# Substitutions in a helical minibinder against a CdiI immunity protein

The starting design is a 64-residue minibinder whose three helices sit against strands and loops of its target, a CdiI immunity protein domain-containing protein from Enterobacterales.

Target sequence: MIEIVSGARILRLSPFERENTPDTPEYDWINTYIEYQLPELKTQFQASFTAGELADLKSDLSAMYQCLLDETDHQDIVFESMENQLNIHFINILHGSVAIELTLRPENSAESVIVKDSFGIDQSYFPALLSGLDEMIHWGK

Starting design: SQNERDLEEFERLLEVAFEAFRRDGDGGKWRDLMKFIAKVEDKELRSALYAEAEAAHEEVKRLR

Modelled complex:
């Protein structure tokens, strides 16, 4: 499970099921509940991620975390889920801050509403974020 | 051959997934494509098709 709390904003990703792909576990699908809450809006929906794309995100965020600790720059990280329901951009800014640009598509269709928002985190969020990604990648194994 | 039939179906599904994503942001057809690839019997072809699908997904994201 991943939970990001930034001020009044809460983003939560809760895995609940793994769909196995024979011989290629990196293409297993992790079925996930997504919740996004702020004072003006609450949305809850299901999305699916491949274990491989979550592993790639974890790898990128691990490198960014090391750069934040070393006070060096890291390129922006762009995660855009395969089914386009969750897009998160991690933008390294000064003094250990990371800007998050979030795009949610609650429905897996052309007709979905689109929720866009942004908020900030810092390096102290990364241990829990990396641990939560690892749990999702290995969910149901 | 079965590989020729699988390649033809892959190309059809890829075009559907690519255009739905490019035109409308609809990512749901990628799951259908990936599930088809998982059923391809020839291991080397299956691996090549996964690589092609990933490259196409990266390309369509750049076009949006």
């Amino acid at each position: 499970m991943i939970e990001i709390v930034s001020g009044a904003r809460i983003l939560r990703l809760s895995p609940f099921e793994r769909e196995n792909t024979p011989d290629t576990p990196e293409y297993d699908w992790i079925n996930t509940y997504i919740e996004y809450q702020l004072p003006e809006l609450k949305t809850q929906f299901q999305a699916s991620f491949t274990a491989g794309e979550l592993a790639d995100l974890k790898s990128d965020l691990s490198a960014m975390y090391q750069c934040l600790l070393d006070e060096t720059d890291h390129q922006d990280i762009v995660f855009e889920s395969m089914e386009n329901q969750l897009n998160i951009h991690f933008i390294n800014i000064l003094h250990g801050s990371v800007a998050i640009e979030l795009t949610l598509r609650p429905e897996n269709s052309a007709e979905s509403v689109i929720v866009k928002d942004s908020f900030g985190i810092d390096q102290s969020y990364f241990p829990a974020l990396l641990s939560g990604l690892d749990e999702m990648i290995h969910w149901g194994k | 051959s079965q590989n020729e039939r699988d390649l033809e179906e892959f190309e059809r599904l890829l075009e559907v997934a690519f255009e739905a994503f490019r035109r409308d942001g609809d990512g749901g057809k990628w799951r259908d494509l990936m599930k088809f690839i998982a059923k391809v019997e020839d291991k080397e072809l299956r691996s090549a098709l996964y690589a092609e699908a990933e490259a196409a997904h990266e390309e369509v994201k750049r076009l949006r």

Helix 1 and the following loop meet target Asn84, Arg105, Ser109 and Ala110. Helix 2 pairs Arg31 and Lys35 with target Glu19 and lays Met34 against target Tyr27, Trp29 and Met82. Helix 3 runs from target Asp23 past Tyr27 to Glu80.

All structures and effects on binding are computed, and none has been tested experimentally. Each mutant is compared with the parent sequence, the best design so far.

## F21Y

Problem: What does adding a hydroxyl to Phe21 in binder helix 1 do?

Solution: The calculation favors F21Y, and it enters the parent sequence. The ring still rests against target Asn84 and now hydrogen-bonds to it too. Giving that amide a polar partner probably explains the gain.

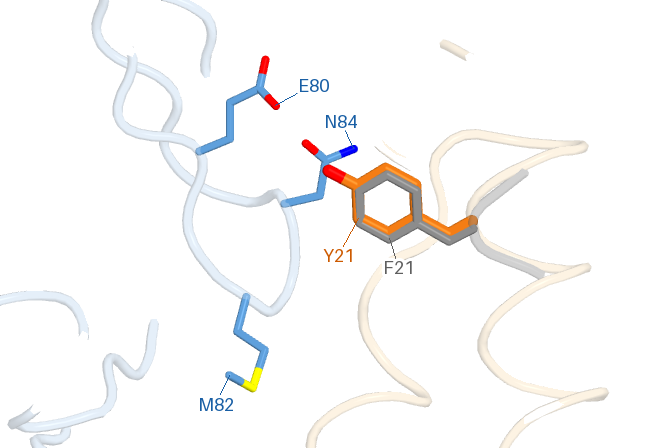
F21Y near target Glu80, Met82 and Asn84, with the old side chain gray, the new one orange and target residues blue. These views use one predicted model apiece and draw its polar contacts as dashes; the text counts only contacts that most of the models share.

## K43I and E54M

Problem: What if Lys43 and Glu54 in binder helix 3 both turn hydrophobic?

Solution: The mutant is about as likely to bind, by the model, so the parent sequence stays. Ile43 drops a marginal contact with target Asp23. Met54 loses glutamate's hydrogen bond to target Tyr27 but lies against that ring and target Met82, which binder Met34 no longer touches. These changes may offset each other.

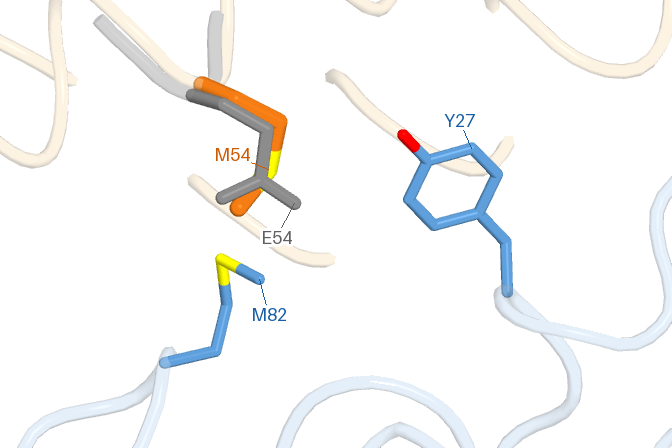
E54M with target Tyr27 and Met82.

## K61Y

Problem: How does tyrosine fare in place of Lys61, late in binder helix 3?

Solution: K61Y is strongly disfavored by the calculation. Tyrosine keeps lysine's contact with target Glu80, adds a hydrogen bond to it and reaches target Val78. Binder Gly28 also gains a backbone hydrogen bond with target Asn108. These additions do not explain the result.

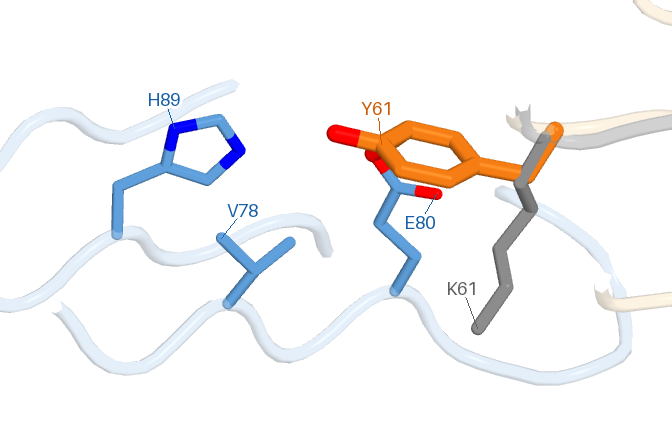
K61Y beside target Val78, Glu80 and His89.

## Y50F

Problem: What happens when Tyr50 in binder helix 3 loses its hydroxyl?

Solution: By the model, Y50F is less likely to bind. The ring still meets target Thr24 and Tyr27, and now Thr21, but the hydrogen bond to Thr24 disappears. That bond seems worth more than the added contact.

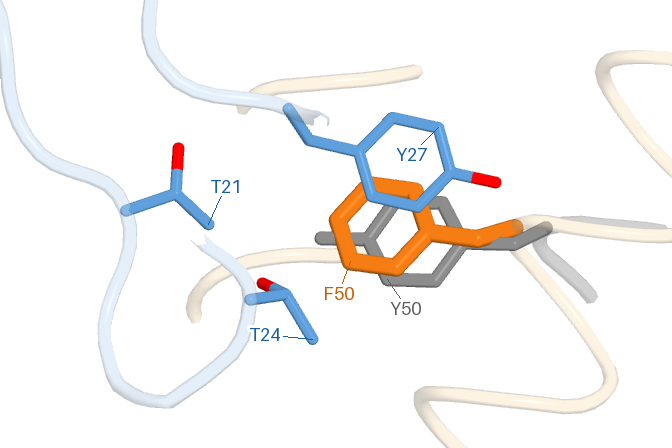
Y50F among target Thr21, Thr24 and Tyr27.

## R31Y

Problem: What comes of swapping Arg31 in binder helix 2 for tyrosine?

Solution: The calculation disfavors R31Y. Contact with target Trp29 and Glu83 survives, but the salt bridge to target Glu19 becomes a hydrogen bond, and the bonds to target Asn31 and Ser48 vanish. Elsewhere, binder Gly28 gains a backbone bond to target Asn108, while binder Tyr50 loses its bond to target Thr24. One hydroxyl apparently cannot replace arginine's charge and multiple donors.

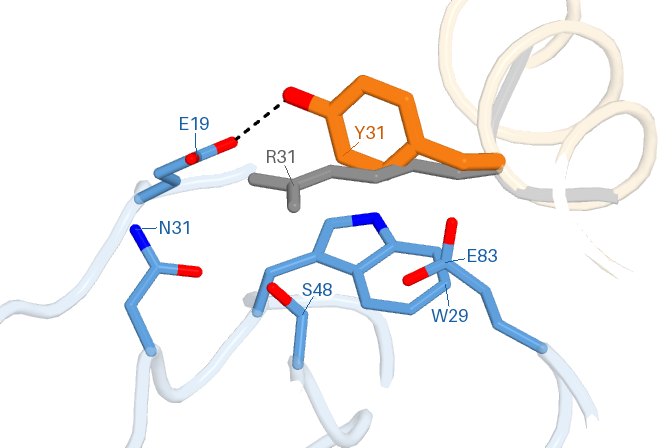
R31Y with target Glu19, Trp29, Asn31, Ser48 and Glu83.

## M34F

Problem: How does an aromatic ring compare with Met34 in binder helix 2?

Solution: M34F is more likely to bind, by the model, and is carried forward. Phenylalanine keeps contact with target Tyr27 and Met82 while giving up Trp29. Its rigid ring may fit better against these aromatic and sulfur-bearing neighbors. Binder Arg64 also no longer lies near target Arg105, possibly easing repulsion.

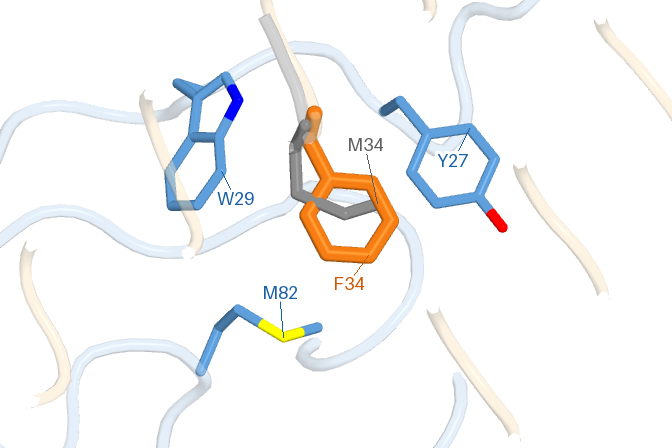
M34F beside target Tyr27, Trp29 and Met82.

## D26E

Problem: What does lengthening Asp26, in the loop after binder helix 1, do?

Solution: The calculation has no clear preference, and the parent sequence keeps aspartate. Both acids touch target Ser109, so the extra methylene appears to add little.

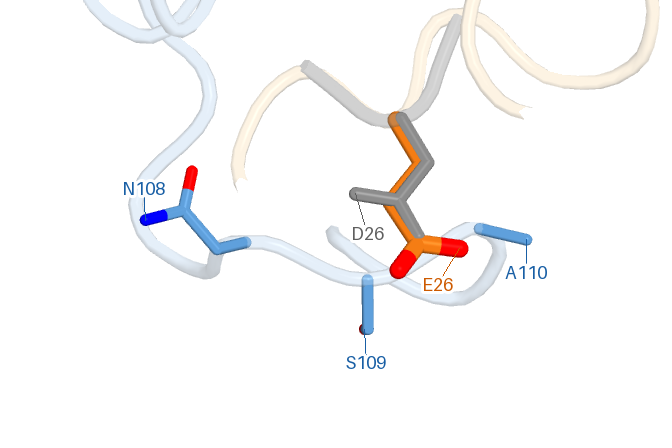
D26E near target Asn108, Ser109 and Ala110.

## G28S and R64N

Problem: What if binder loop residue Gly28 becomes serine and the terminal Arg64 becomes asparagine?

Solution: The pair is favored by the calculation, and both join the parent sequence. Glycine only grazes target Glu83 and Asn108, whereas serine settles against Asn108, and binder Asp26 now reaches target Ala110. Neither residue at position 64 holds a lasting target contact. A snugger loop is plausible, but neither substitution is tested alone.

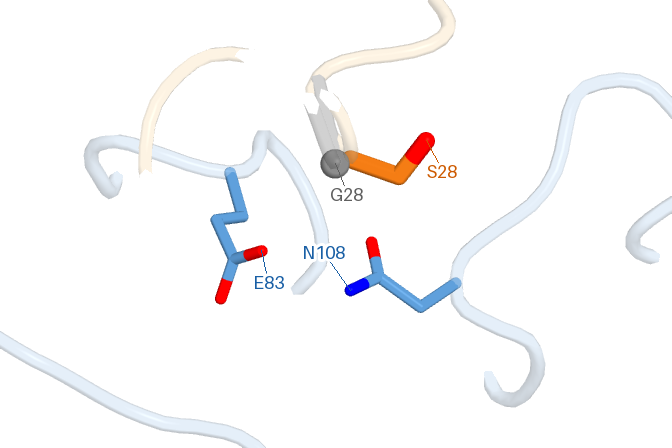
G28S with target Glu83 and Asn108.

## Y50P

Problem: How does proline fare in place of Tyr50 in binder helix 3?

Solution: The model makes Y50P far less likely to bind. Proline touches target Tyr27 but loses Thr24 entirely, and it may distort the helix because it lacks a backbone NH. New contacts from binder Phe34 to target Trp29 and binder Lys43 to target Asp23 evidently do not compensate.

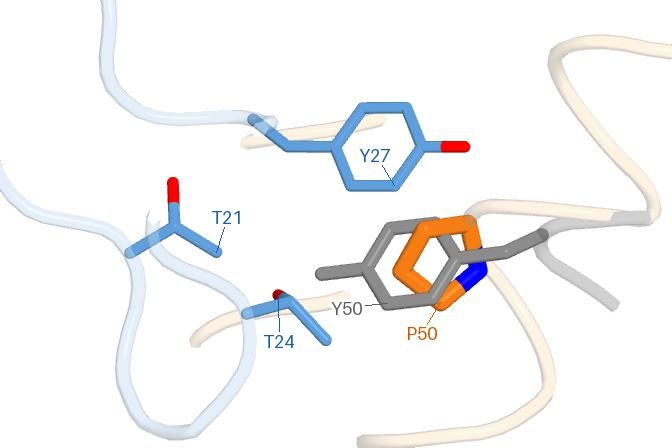
Y50P near target Thr21, Thr24 and Tyr27.

## E54V

Problem: What happens with valine replacing Glu54 in binder helix 3?

Solution: E54V is heavily disfavored by the calculation. Glutamate lies along target Tyr27 and hydrogen-bonds to it, while the short, branched valine scarcely reaches it. Binder Tyr50 also loses its bond to target Thr24, although binder Phe34 picks up target Trp29. Reach seems important here.

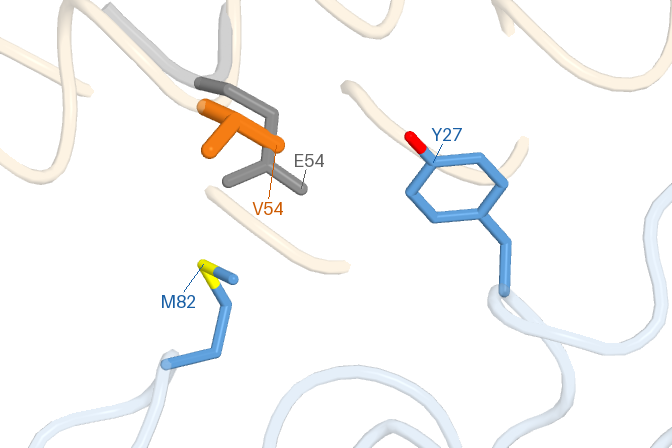
E54V beside target Tyr27 and Met82.

## Y21F and R31M

Problem: What if binder Tyr21 reverts to phenylalanine while Arg31 becomes methionine?

Solution: This mutant is less likely to bind, by the model. Phe21 loses the hydrogen bond to target Asn84. Met31 stays against target Trp29 and Glu83 and gains a backbone hydrogen bond to the latter, but forfeits the links to target Glu19, Asn31 and Ser48. Both substitutions probably contribute, given the earlier results at these positions.

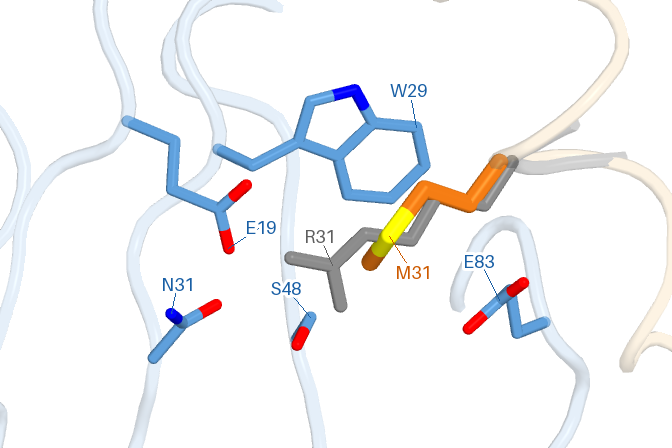
R31M among target Glu19, Trp29, Asn31, Ser48 and Glu83.

## K61Y in the current parent sequence

Problem: How does tyrosine at binder position 61 fare with M34F, G28S and R64N present?

Solution: Again the calculation strongly disfavors it. In place of lysine's contact with target Glu80, tyrosine meets target Asn84 and hydrogen-bonds to target Asn108, while binder Phe34 gains target Trp29. The different partners suggest a shifted pose, though they leave the size of the penalty unexplained.

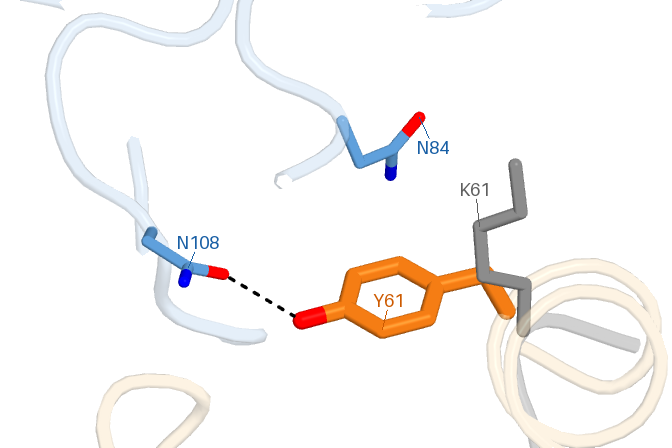
K61Y with target Asn84 and Asn108, the old binder overlaid on the new pose.

## E54R

Problem: What does reversing the charge of binder Glu54 do?

Solution: Binding becomes less likely, by the model. Arginine still hydrogen-bonds to target Tyr27 but no longer lies against it. Since the methionine mutant holds level with the opposite trade, close contact may matter more than the bond.

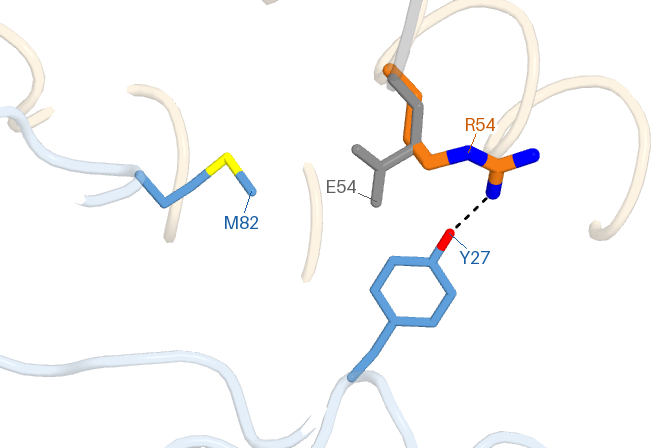
E54R near target Tyr27 and Met82.

## F34I and Y50V

Problem: What if binder Phe34 and Tyr50 become isoleucine and valine?

Solution: The calculation disfavors the pair by a wide margin. Both still touch target Tyr27, but Ile34 exchanges target Met82 for Trp29, and Val50 loses target Thr24. Binder Trp30 picks up Met82, while the salt bridge from binder Arg46 to target Asp23 breaks. Smaller, branched side chains may fill this surface poorly, though their effects cannot be separated.

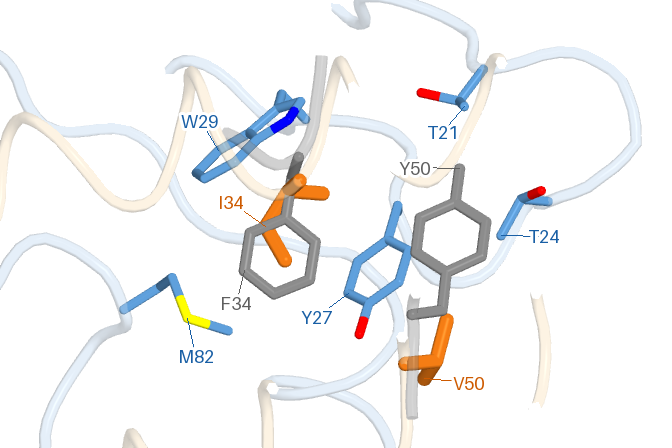
F34I and Y50V with target Thr21, Thr24, Tyr27, Trp29 and Met82.

## D26A and R31N

Problem: What follows when binder Asp26 becomes alanine and Arg31 becomes asparagine?

Solution: By the model, this mutant is much less likely to bind. Ala26 keeps target Ser109 but loses Ala110. Asn31 touches target Trp29 and Glu83 without arginine's salt bridge or hydrogen bonds, and binder Phe34 also meets Trp29. The missing polar network is a likely cause, although D26A may contribute.

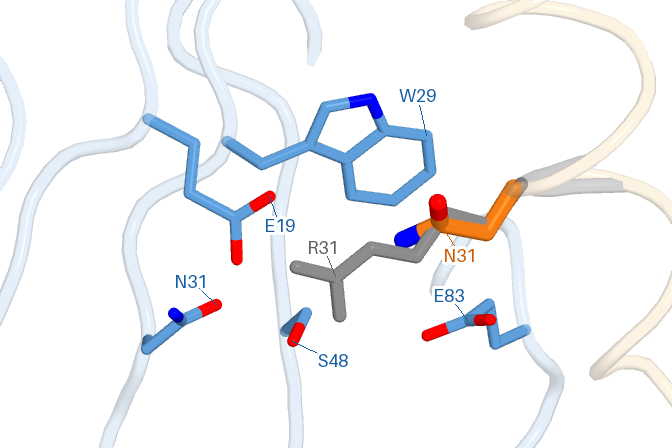
R31N beside target Glu19, Trp29, Asn31, Ser48 and Glu83.

## E54P

Problem: How does proline compare with Glu54 in binder helix 3?

Solution: E54P is disfavored by the calculation. Proline hardly reaches target Tyr27, and binder Arg46 and Tyr50 lose their polar links to target Asp23 and Thr24, suggesting a disturbed helix. The contacts do not explain why valine fares worse.

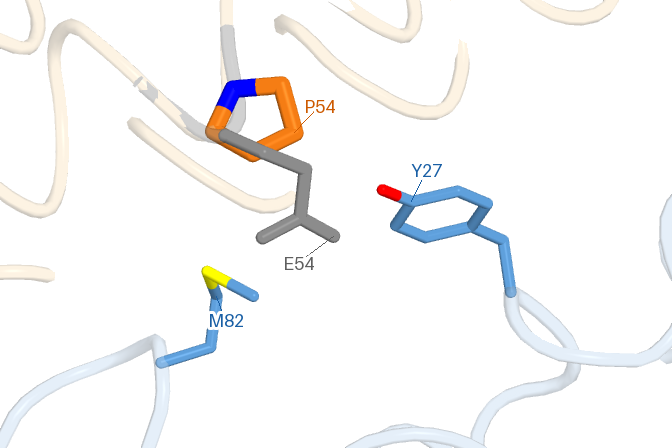
E54P with target Tyr27 and Met82.

## What the target wants from a binder

The best design carries F21Y, G28S, M34F and R64N. By the model it is far more likely to bind than the start, and its interface is predicted with confidence.

Final design: SQNERDLEEFERLLEVAFEAYRRDGDGSKWRDLFKFIAKVEDKELRSALYAEAEAAHEEVKRLN

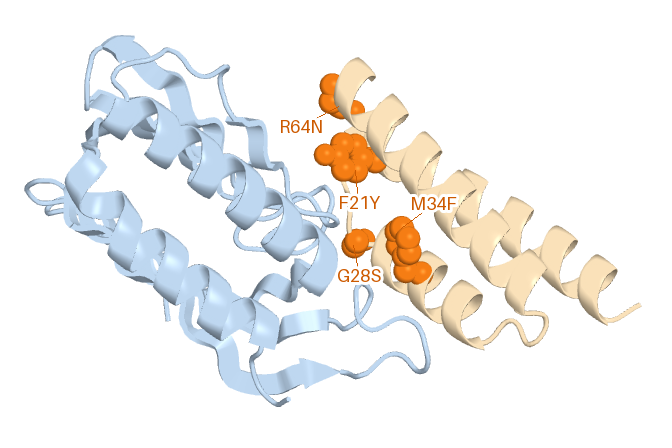
The final complex, with the target pale blue, the binder pale orange and side chains that differ from the start as orange spheres.

The predictions favor a binder that surrounds target Tyr27 with phenylalanine at position 34, tyrosine at 50 and a side chain at 54 that lies along the ring, such as glutamate. They prefer tyrosine to phenylalanine at binder positions 21 and 50, where it hydrogen-bonds to target Asn84 and Thr24. At binder position 31 they favor arginine, which links target Glu19, Asn31 and Ser48.

Binder Ser28 and Asn64 are favored as a pair, and either acid suits position 26. Binder Lys35, Arg46 and His57 supply further polar contacts but are never varied.

The calculation argues against tyrosine in place of binder Lys61, proline or valine at 50 or 54, arginine at 54, and the neutral replacements tried for Arg31. Extra contacts alone do not make a design more likely to bind in the model.